Biochemist: The binder covers a patch of helices and adjoining loops on the NIF system FeS cluster assembly NifU N-terminal domain-containing protein from Candidatus Shapirobacteria.

The target sequence is: MDDIYKEIILEHYQNPNHRGKIEAERNVGNANKRSSNVSLRSKVYVAGEVNMTCGDSLKIFAKIINDKIVDAKFEGGGCAISMAAVDMLLDKVIGMKLSDVKKMSGAEIEKMMGVELTPSRKKCAYLGLEVLKKL

The starting minibinder, 63 residues long, is: PSRAEKIAAFANILPPRDRAKFARAVREQPGSVDGFLDLLLLFQRNGATIEEQRLFFRRFFRN

A model of the two together, with the target as the first chain:
Amino acid sequence: MDDIYKEIILEHYQNPNHRGKIEAERNVGNANKRSSNVSLRSKVYVAGEVNMTCGDSLKIFAKIINDKIVDAKFEGGGCAISMAAVDMLLDKVIGMKLSDVKKMSGAEIEKMMGVELTPSRKKCAYLGLEVLKKL
Amino acid sequence: PSRAEKIAAFANILPPRDRAKFARAVREQPGSVDGFLDLLLLFQRNGATIEEQRLFFRRFFRN
């Protein structure tokens, strides 16, 4: 085996780090009034997309604090390329500002995956980024 | 190519033991086979050798 990208893609497909949901949190520790200046402003944002080309569906749950993605999960079904790509993407974007993620391009997805893609497969690979941009 | 054509073509490059295992997976784990074929075709287009494809099969269906 002389191309580590194949092993990385397989690992993210079979043993995804980020498959699942994030449930919305209630404010905890805010007892009775307007919260203090250090109160949590976290929210769980949810967006989804359907890719008609490969029949994929995807939903992303992102917990965001002060524009920073601190956790993210996905649910969905479809081709293995889209499922592996979104799991790899969530590894990359946790810790980033959502505003910076919205500037990312498909070229960054291809670089992340380390493979050449046909036009139809590019749409599969980009699905996660398109959903993140809707947040 | 059709799903059946992809299955037949890949079965052709496997040793007999692995071919029997793949045939069982086609019957018993069709969703896993679909995922495997998606990644297999991606890797073939990216220059995976026959030996790399066989190793990928064994890793994907490691049991």

Structural biologist: All structures and binding effects here are predictions, not experimental findings. Each step makes substitutions in the template, meaning the best binder so far, and is judged against it.

Biochemist: In binder helix 3, Leu42 rests against target Ile81 and Val115, while Asn46 touches Val115 and hydrogen-bonds to the target's Glu116 backbone. Would Leu42Gly/Asn46Arg hurt binding?

Structural biologist: Yes, it's predicted to hurt badly, leaving no reliable placement on the target. Lost hydrophobic packing or a disrupted hydrogen bond could each be responsible.

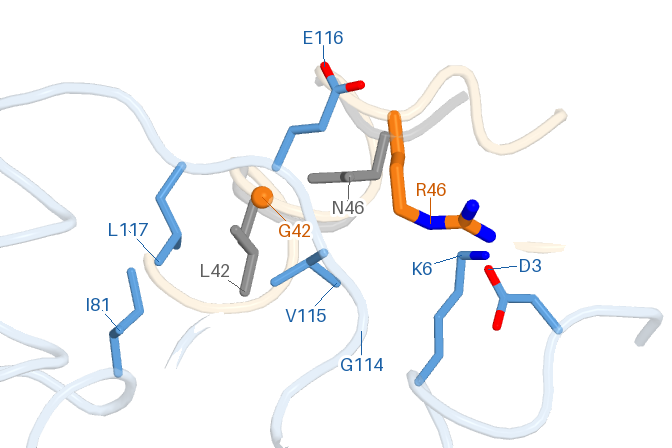
Leu42Gly/Asn46Arg overlaid on the template's pose, with old side chains gray, new ones orange, and target residues, including Ile81, Val115 and Glu116, blue. Only one of the repeated predictions is pictured each time, with dashes for its possible hydrogen bonds; a bond that most other predictions lack is treated as absent in the text.

Biochemist: Asp38, also in helix 3, hydrogen-bonds to the backbone of target Ala80. Can you tell me whether Asp38Gly is likely to hurt the interaction?

Structural biologist: Yes, it likely hurts a great deal, and the docking becomes uncertain. Glycine has no side chain to accept that bond and may also loosen the helix.

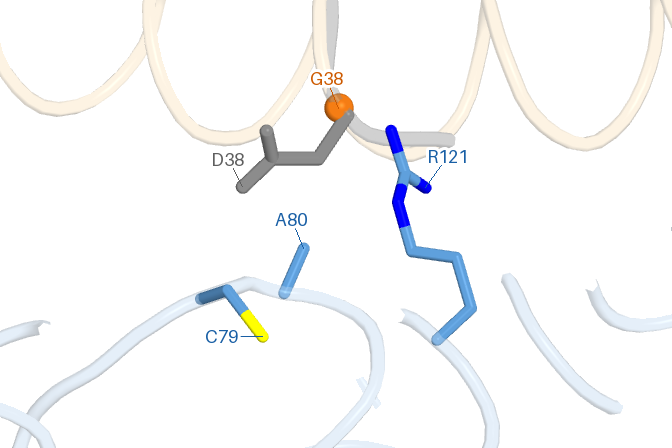
Asp38Gly beside target Cys79, Ala80 and Arg121.

Biochemist: Glu52, in binder helix 4, has no steady target contact. Is Glu52Arg beneficial, detrimental or neutral?

Structural biologist: Strongly detrimental in the prediction, with no dependable bound arrangement. The contacts don't explain why.

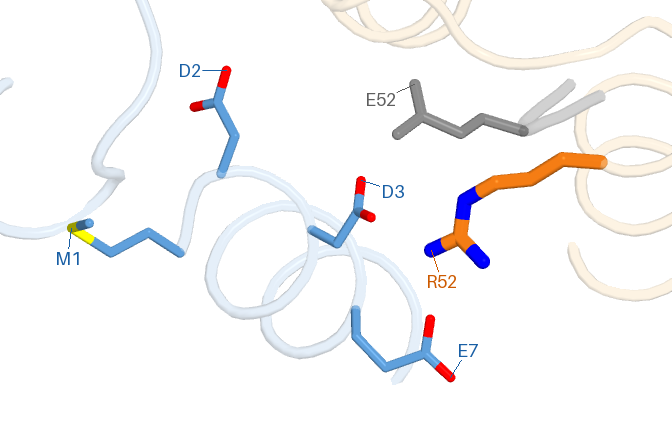
Glu52Arg with target Asp2, Asp3 and Glu7.

Biochemist: Phe43 in helix 3 lies against target Lys6 and Ile9. True or false: Phe43Gln strengthens binding.

Structural biologist: False; predicted binding gets far weaker, and the binder's position is unresolved. A polar amide probably makes a poor cover for isoleucine and the hydrocarbon stem of lysine.

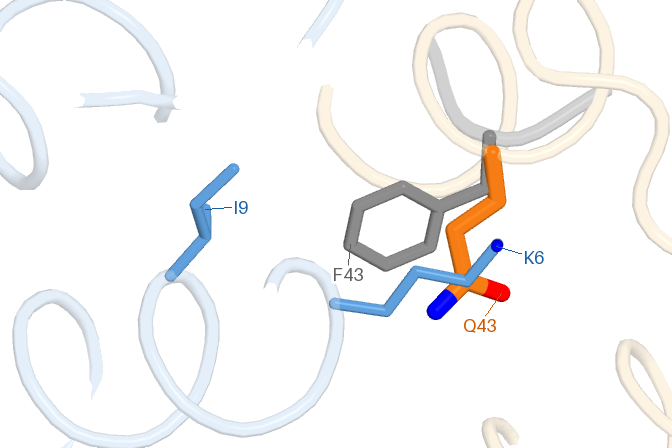
Phe43Gln overlaid on the template's pose, near target Lys6 and Ile9.

Biochemist: Gly31 in helix 3 only grazes target Tyr13, and Asp38 has its bond to target Ala80. Is Gly31Ser/Asp38Leu likely to be harmful?

Structural biologist: Yes, likely very harmful, and no convincing complex emerges. Leucine's side chain cannot hydrogen-bond, though the serine may contribute too.

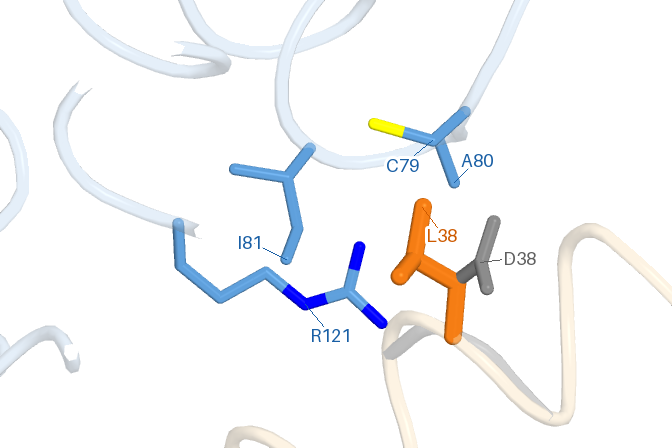
Asp38Leu overlaid on the template's pose, near target Ala80, Ile81 and Arg121.

Biochemist: Next to Asp38 and that same bond, binder Leu39 nestles against target Leu10, Tyr13 and Ala80. Would Asp38Phe/Leu39Trp hurt how the binder sticks?

Structural biologist: Yes, it's predicted to hurt severely, with no clear docking. Two bulky rings may crowd this patch, but their effects can't be separated.

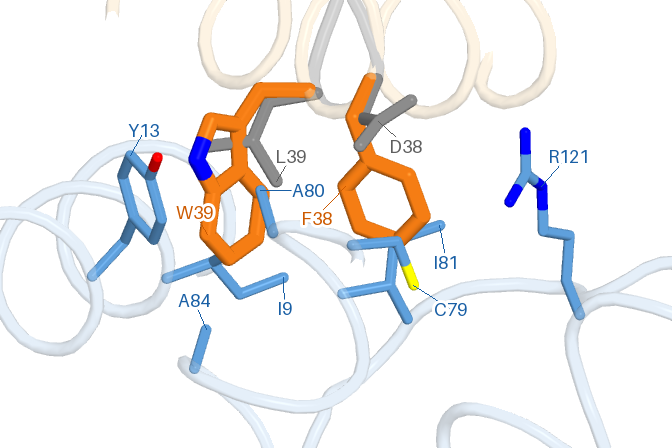
Asp38Phe/Leu39Trp overlaid on the template's pose, near target Tyr13, Ala80 and Arg121.

Biochemist: Phe43 covers target Lys6 and Ile9, whereas Leu55 in helix 4 has no consistent target partner. Is Phe43Glu/Leu55Phe likely to hurt the interaction?

Structural biologist: Yes, it likely hurts greatly, and the placement is unreliable. Putting a charge against Ile9 is a plausible cost, although the change at 55 could also matter.

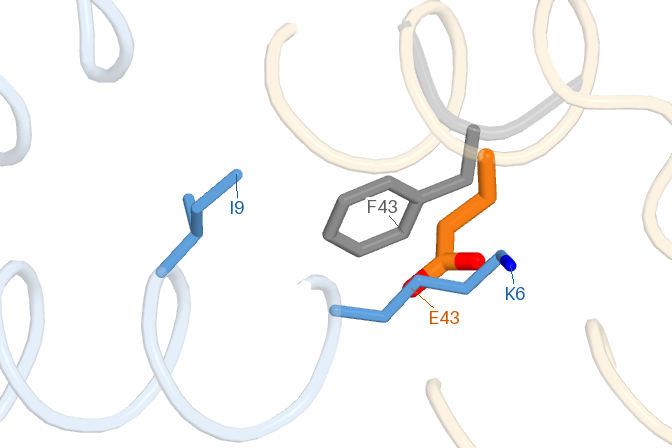
Phe43Glu overlaid on the template's pose, near target Lys6 and Ile9.

Biochemist: Asp38Gln replaces the aspartate bonded to target Ala80 with an amide. Which label fits: beneficial, detrimental or neutral?

Structural biologist: Detrimental, though the predicted loss is smaller than with glycine. The docking is again uncertain. Glutamine can hydrogen-bond, so aspartate's charge or shorter reach may matter.

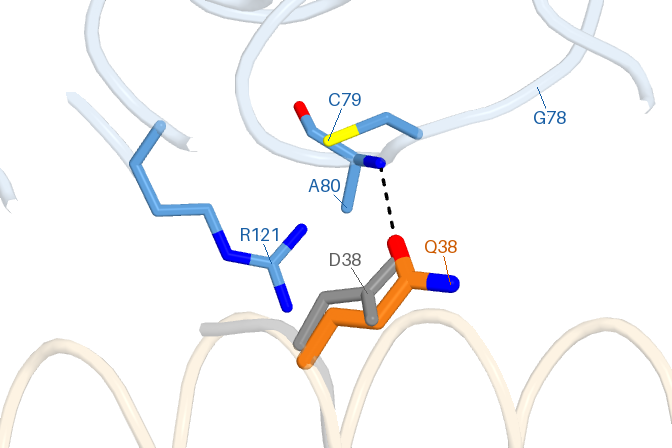
Asp38Gln beside target Cys79, Ala80 and Arg121.

Biochemist: Phe60 in helix 4 touches target Leu10, Tyr13 and Gln14, and its backbone hydrogen-bonds to Gln14. True or false: Phe60Ser strengthens binding.

Structural biologist: True, predicted binding improves, and this becomes the template. Ser60 hydrogen-bonds to Gln14. Binder Leu39, Leu42 and Phe43 gain packing against target Ile81, Leu117 and Leu10, respectively, while Asp38 loses its bond to target Ala80 and binder Arg45 leaves target Thr118. Removing the ring may let the hydrophobic face of helix 3 settle more closely.

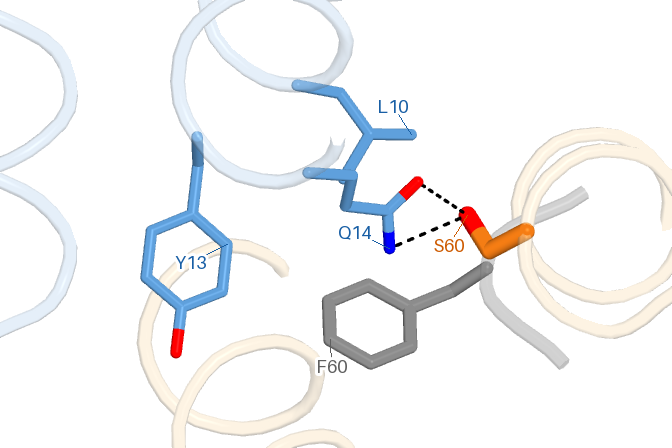
Phe60Ser with target Leu10, Tyr13 and Gln14.

Biochemist: Phe56, a turn earlier in helix 4, now leans on target Lys6 and Leu10. Is Phe56Trp likely to be harmful?

Structural biologist: No, likely highly beneficial, and it joins Ser60 in the template. Trp56 keeps those contacts and adds packing and a hydrogen bond with target Glu7, while Arg45 regains target Thr118. The indole probably suits this partly polar site because it offers both a broader surface and an NH donor.

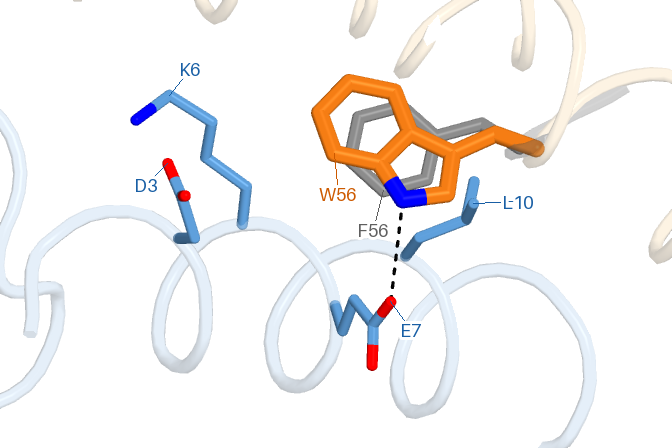
Phe56Trp with target Lys6, Glu7 and Leu10.

Biochemist: In this template, Glu52 sits near target Asp3, another negative charge. Would Glu52Tyr hurt binding?

Structural biologist: Yes, it's predicted to hurt badly, with no trustworthy complex. Removing the repulsion apparently isn't enough, and the ring may fit poorly here.

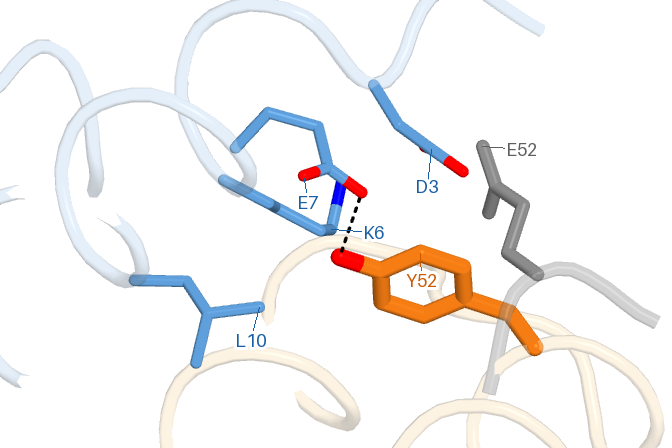
Glu52Tyr with target Asp3, Lys6 and Glu7.

Biochemist: Asp38 now only brushes target Arg121. Can you say whether Asp38Asn is likely to hurt the interaction?

Structural biologist: Yes, it likely hurts severely, leaving the docking unresolved. Asparagine is nearly the same size, which suggests the negative charge matters, though so faint a contact hardly explains so large a loss.

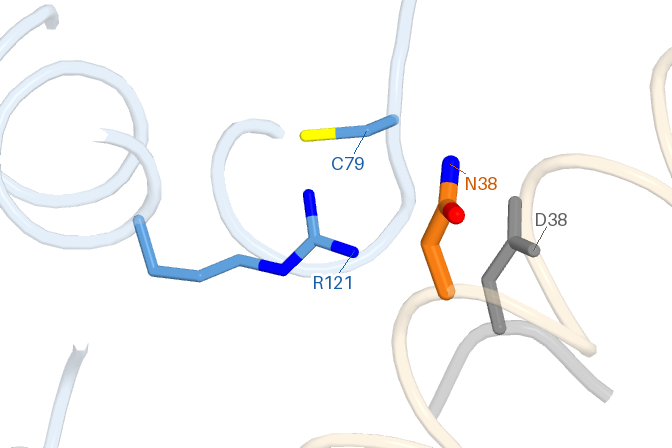
Asp38Asn beside target Cys79 and Arg121.

Biochemist: Gly35 in helix 3 makes glancing contact with target Tyr13 and Ala80. Choose a label for Gly35Ile: beneficial, detrimental or neutral.

Structural biologist: Detrimental, by a large predicted margin, with no secure placement. There is probably too little room for a branched side chain where the helix passes the target.

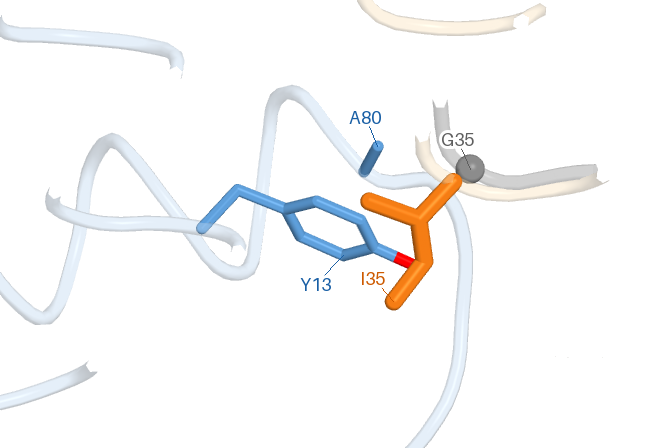
Gly35Ile overlaid on the template's pose, near target Tyr13 and Ala80.

Biochemist: Asn46 touches target Val115 and Glu116, hydrogen-bonds to the Glu116 backbone, and bonds through its own backbone to target Lys6. True or false: Asn46Asp strengthens binding.

Structural biologist: False; modelled binding gets much weaker, and the complex is ill-defined. Aspartate lacks the amide's hydrogen-bond donor and may also repel Glu116.

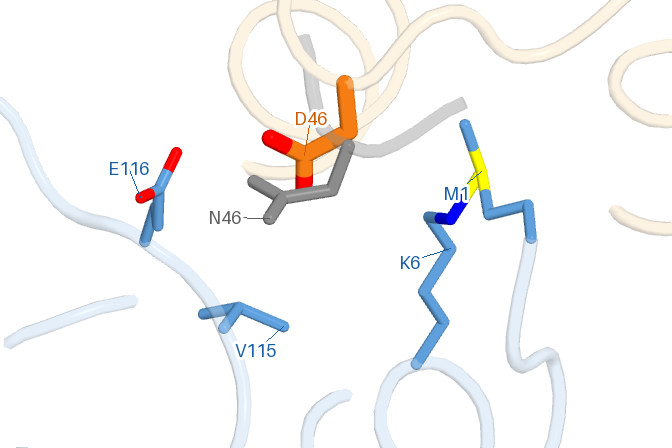
Asn46Asp with target Lys6, Val115 and Glu116.

Biochemist: Leu41 in helix 3 scarcely reaches target Arg121, and Glu52 still lies near target Asp3. Is Leu41Glu/Glu52Lys likely to be harmful?

Structural biologist: No, likely beneficial, and both enter the template. Glu41 forms a salt bridge with Arg121, while Lys52 lies against Asp3 and bridges to both it and target Glu7. Asp38 recovers its bond to target Ala80 and also pairs with Arg121, and Trp56 reaches Asp3. Matching charges probably helps, but neither substitution can take the credit alone. Arginine at 52 fares badly in the starting binder, so a positive charge there is no guarantee.

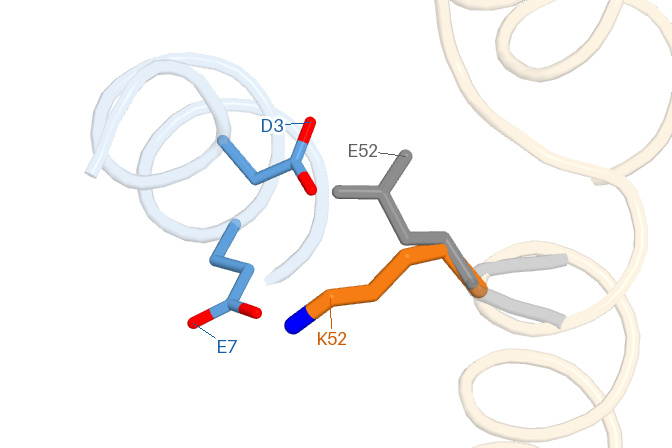
Glu52Lys with target Asp3 and Glu7.

Biochemist: Phe36 in helix 3 touches target Leu10, and Phe43 spans target Lys6, Ile9 and Leu10. Would Phe36Ile/Phe43Leu hurt how the binder sticks?

Structural biologist: Yes, it's predicted to hurt greatly, with no reliable docking. Both replacements are hydrophobic, so ring size or shape probably matters at one position or both.

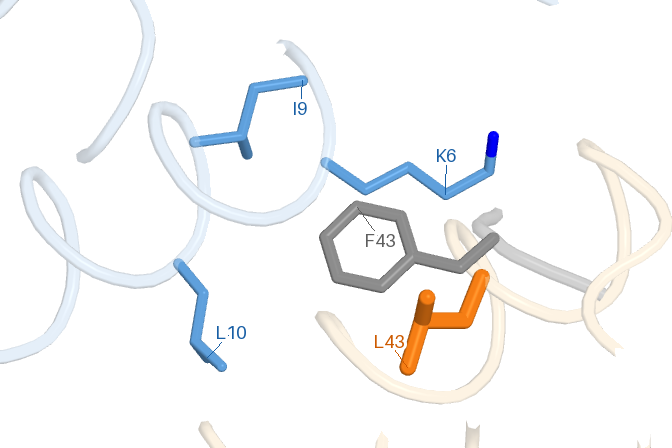
Phe43Leu overlaid on the template's pose, near target Lys6, Ile9 and Leu10.

Biochemist: Phe43His puts a different ring at that same site. Is it likely to hurt the interaction?

Structural biologist: Yes, it likely hurts a great deal, and the bound position is uncertain. Histidine is smaller and more polar, so, like glutamine, it probably covers this hydrophobic patch poorly.

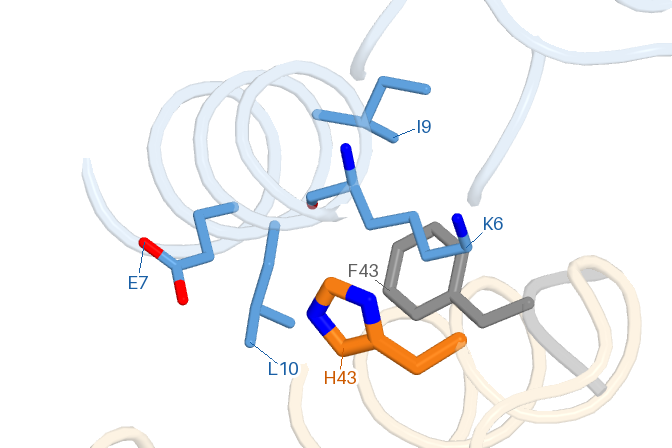
Phe43His overlaid on the template's pose, near target Lys6, Ile9 and Leu10.

Biochemist: Trp56 contacts target Asp3, Lys6, Glu7 and Leu10, with a hydrogen bond to Glu7. Is Trp56Phe beneficial, detrimental or neutral?

Structural biologist: Strongly detrimental, as predicted, with no convincing complex. Even with Glu41 and Lys52 present, the indole's extra surface or NH appears important.

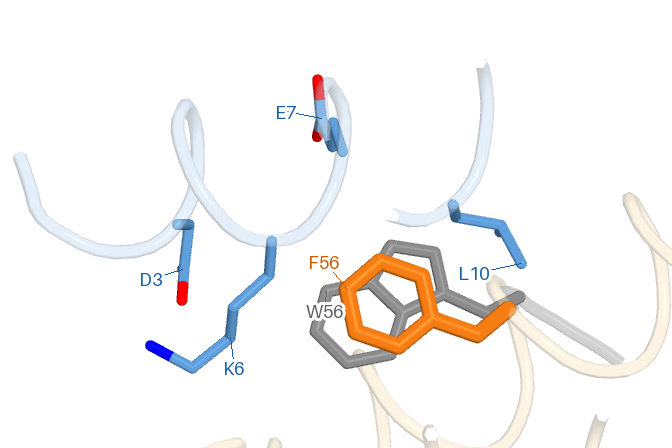
Trp56Phe with target Asp3, Lys6, Glu7 and Leu10.

Biochemist: Which design ranks best overall?

Structural biologist: The one carrying Leu41Glu/Glu52Lys/Phe56Trp/Phe60Ser, which is predicted to bind far better than the start.

Its sequence is: PSRAEKIAAFANILPPRDRAKFARAVREQPGSVDGFLDLLELFQRNGATIEKQRLWFRRSFRN

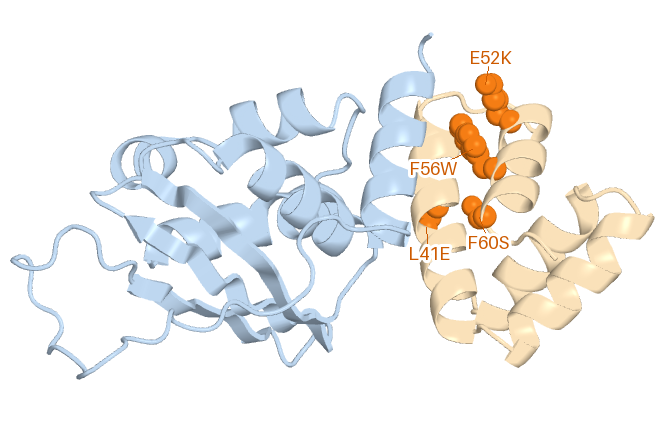
The final complex, with the target pale blue, the binder pale orange and side chains that differ from the start as orange spheres.

Biochemist: What does this target want from a binder?

Structural biologist: The predictions favor a hydrophobic center on helix 3. Phe36, Leu39 and Phe43 cover the target helix around Leu10, and Leu42 meets target Ile81, Val115 and Leu117. On helix 4, they prefer tryptophan at 56, bonding to target Glu7, and serine over phenylalanine at 60, beside target Gln14.

Around that center, they favor matched polar groups: acidic Asp38 by target Ala80 and Arg121, the neutral amide of Asn46 at the target's Glu116 backbone, and, taken together, Glu41 facing Arg121 and Lys52 facing target Asp3 and Glu7.

They argue against removing the charge at binder position 38, polar replacements at 43, an acid at 46, a bulky residue at 35, and arginine or tyrosine at 52, at least in the templates where these are tried.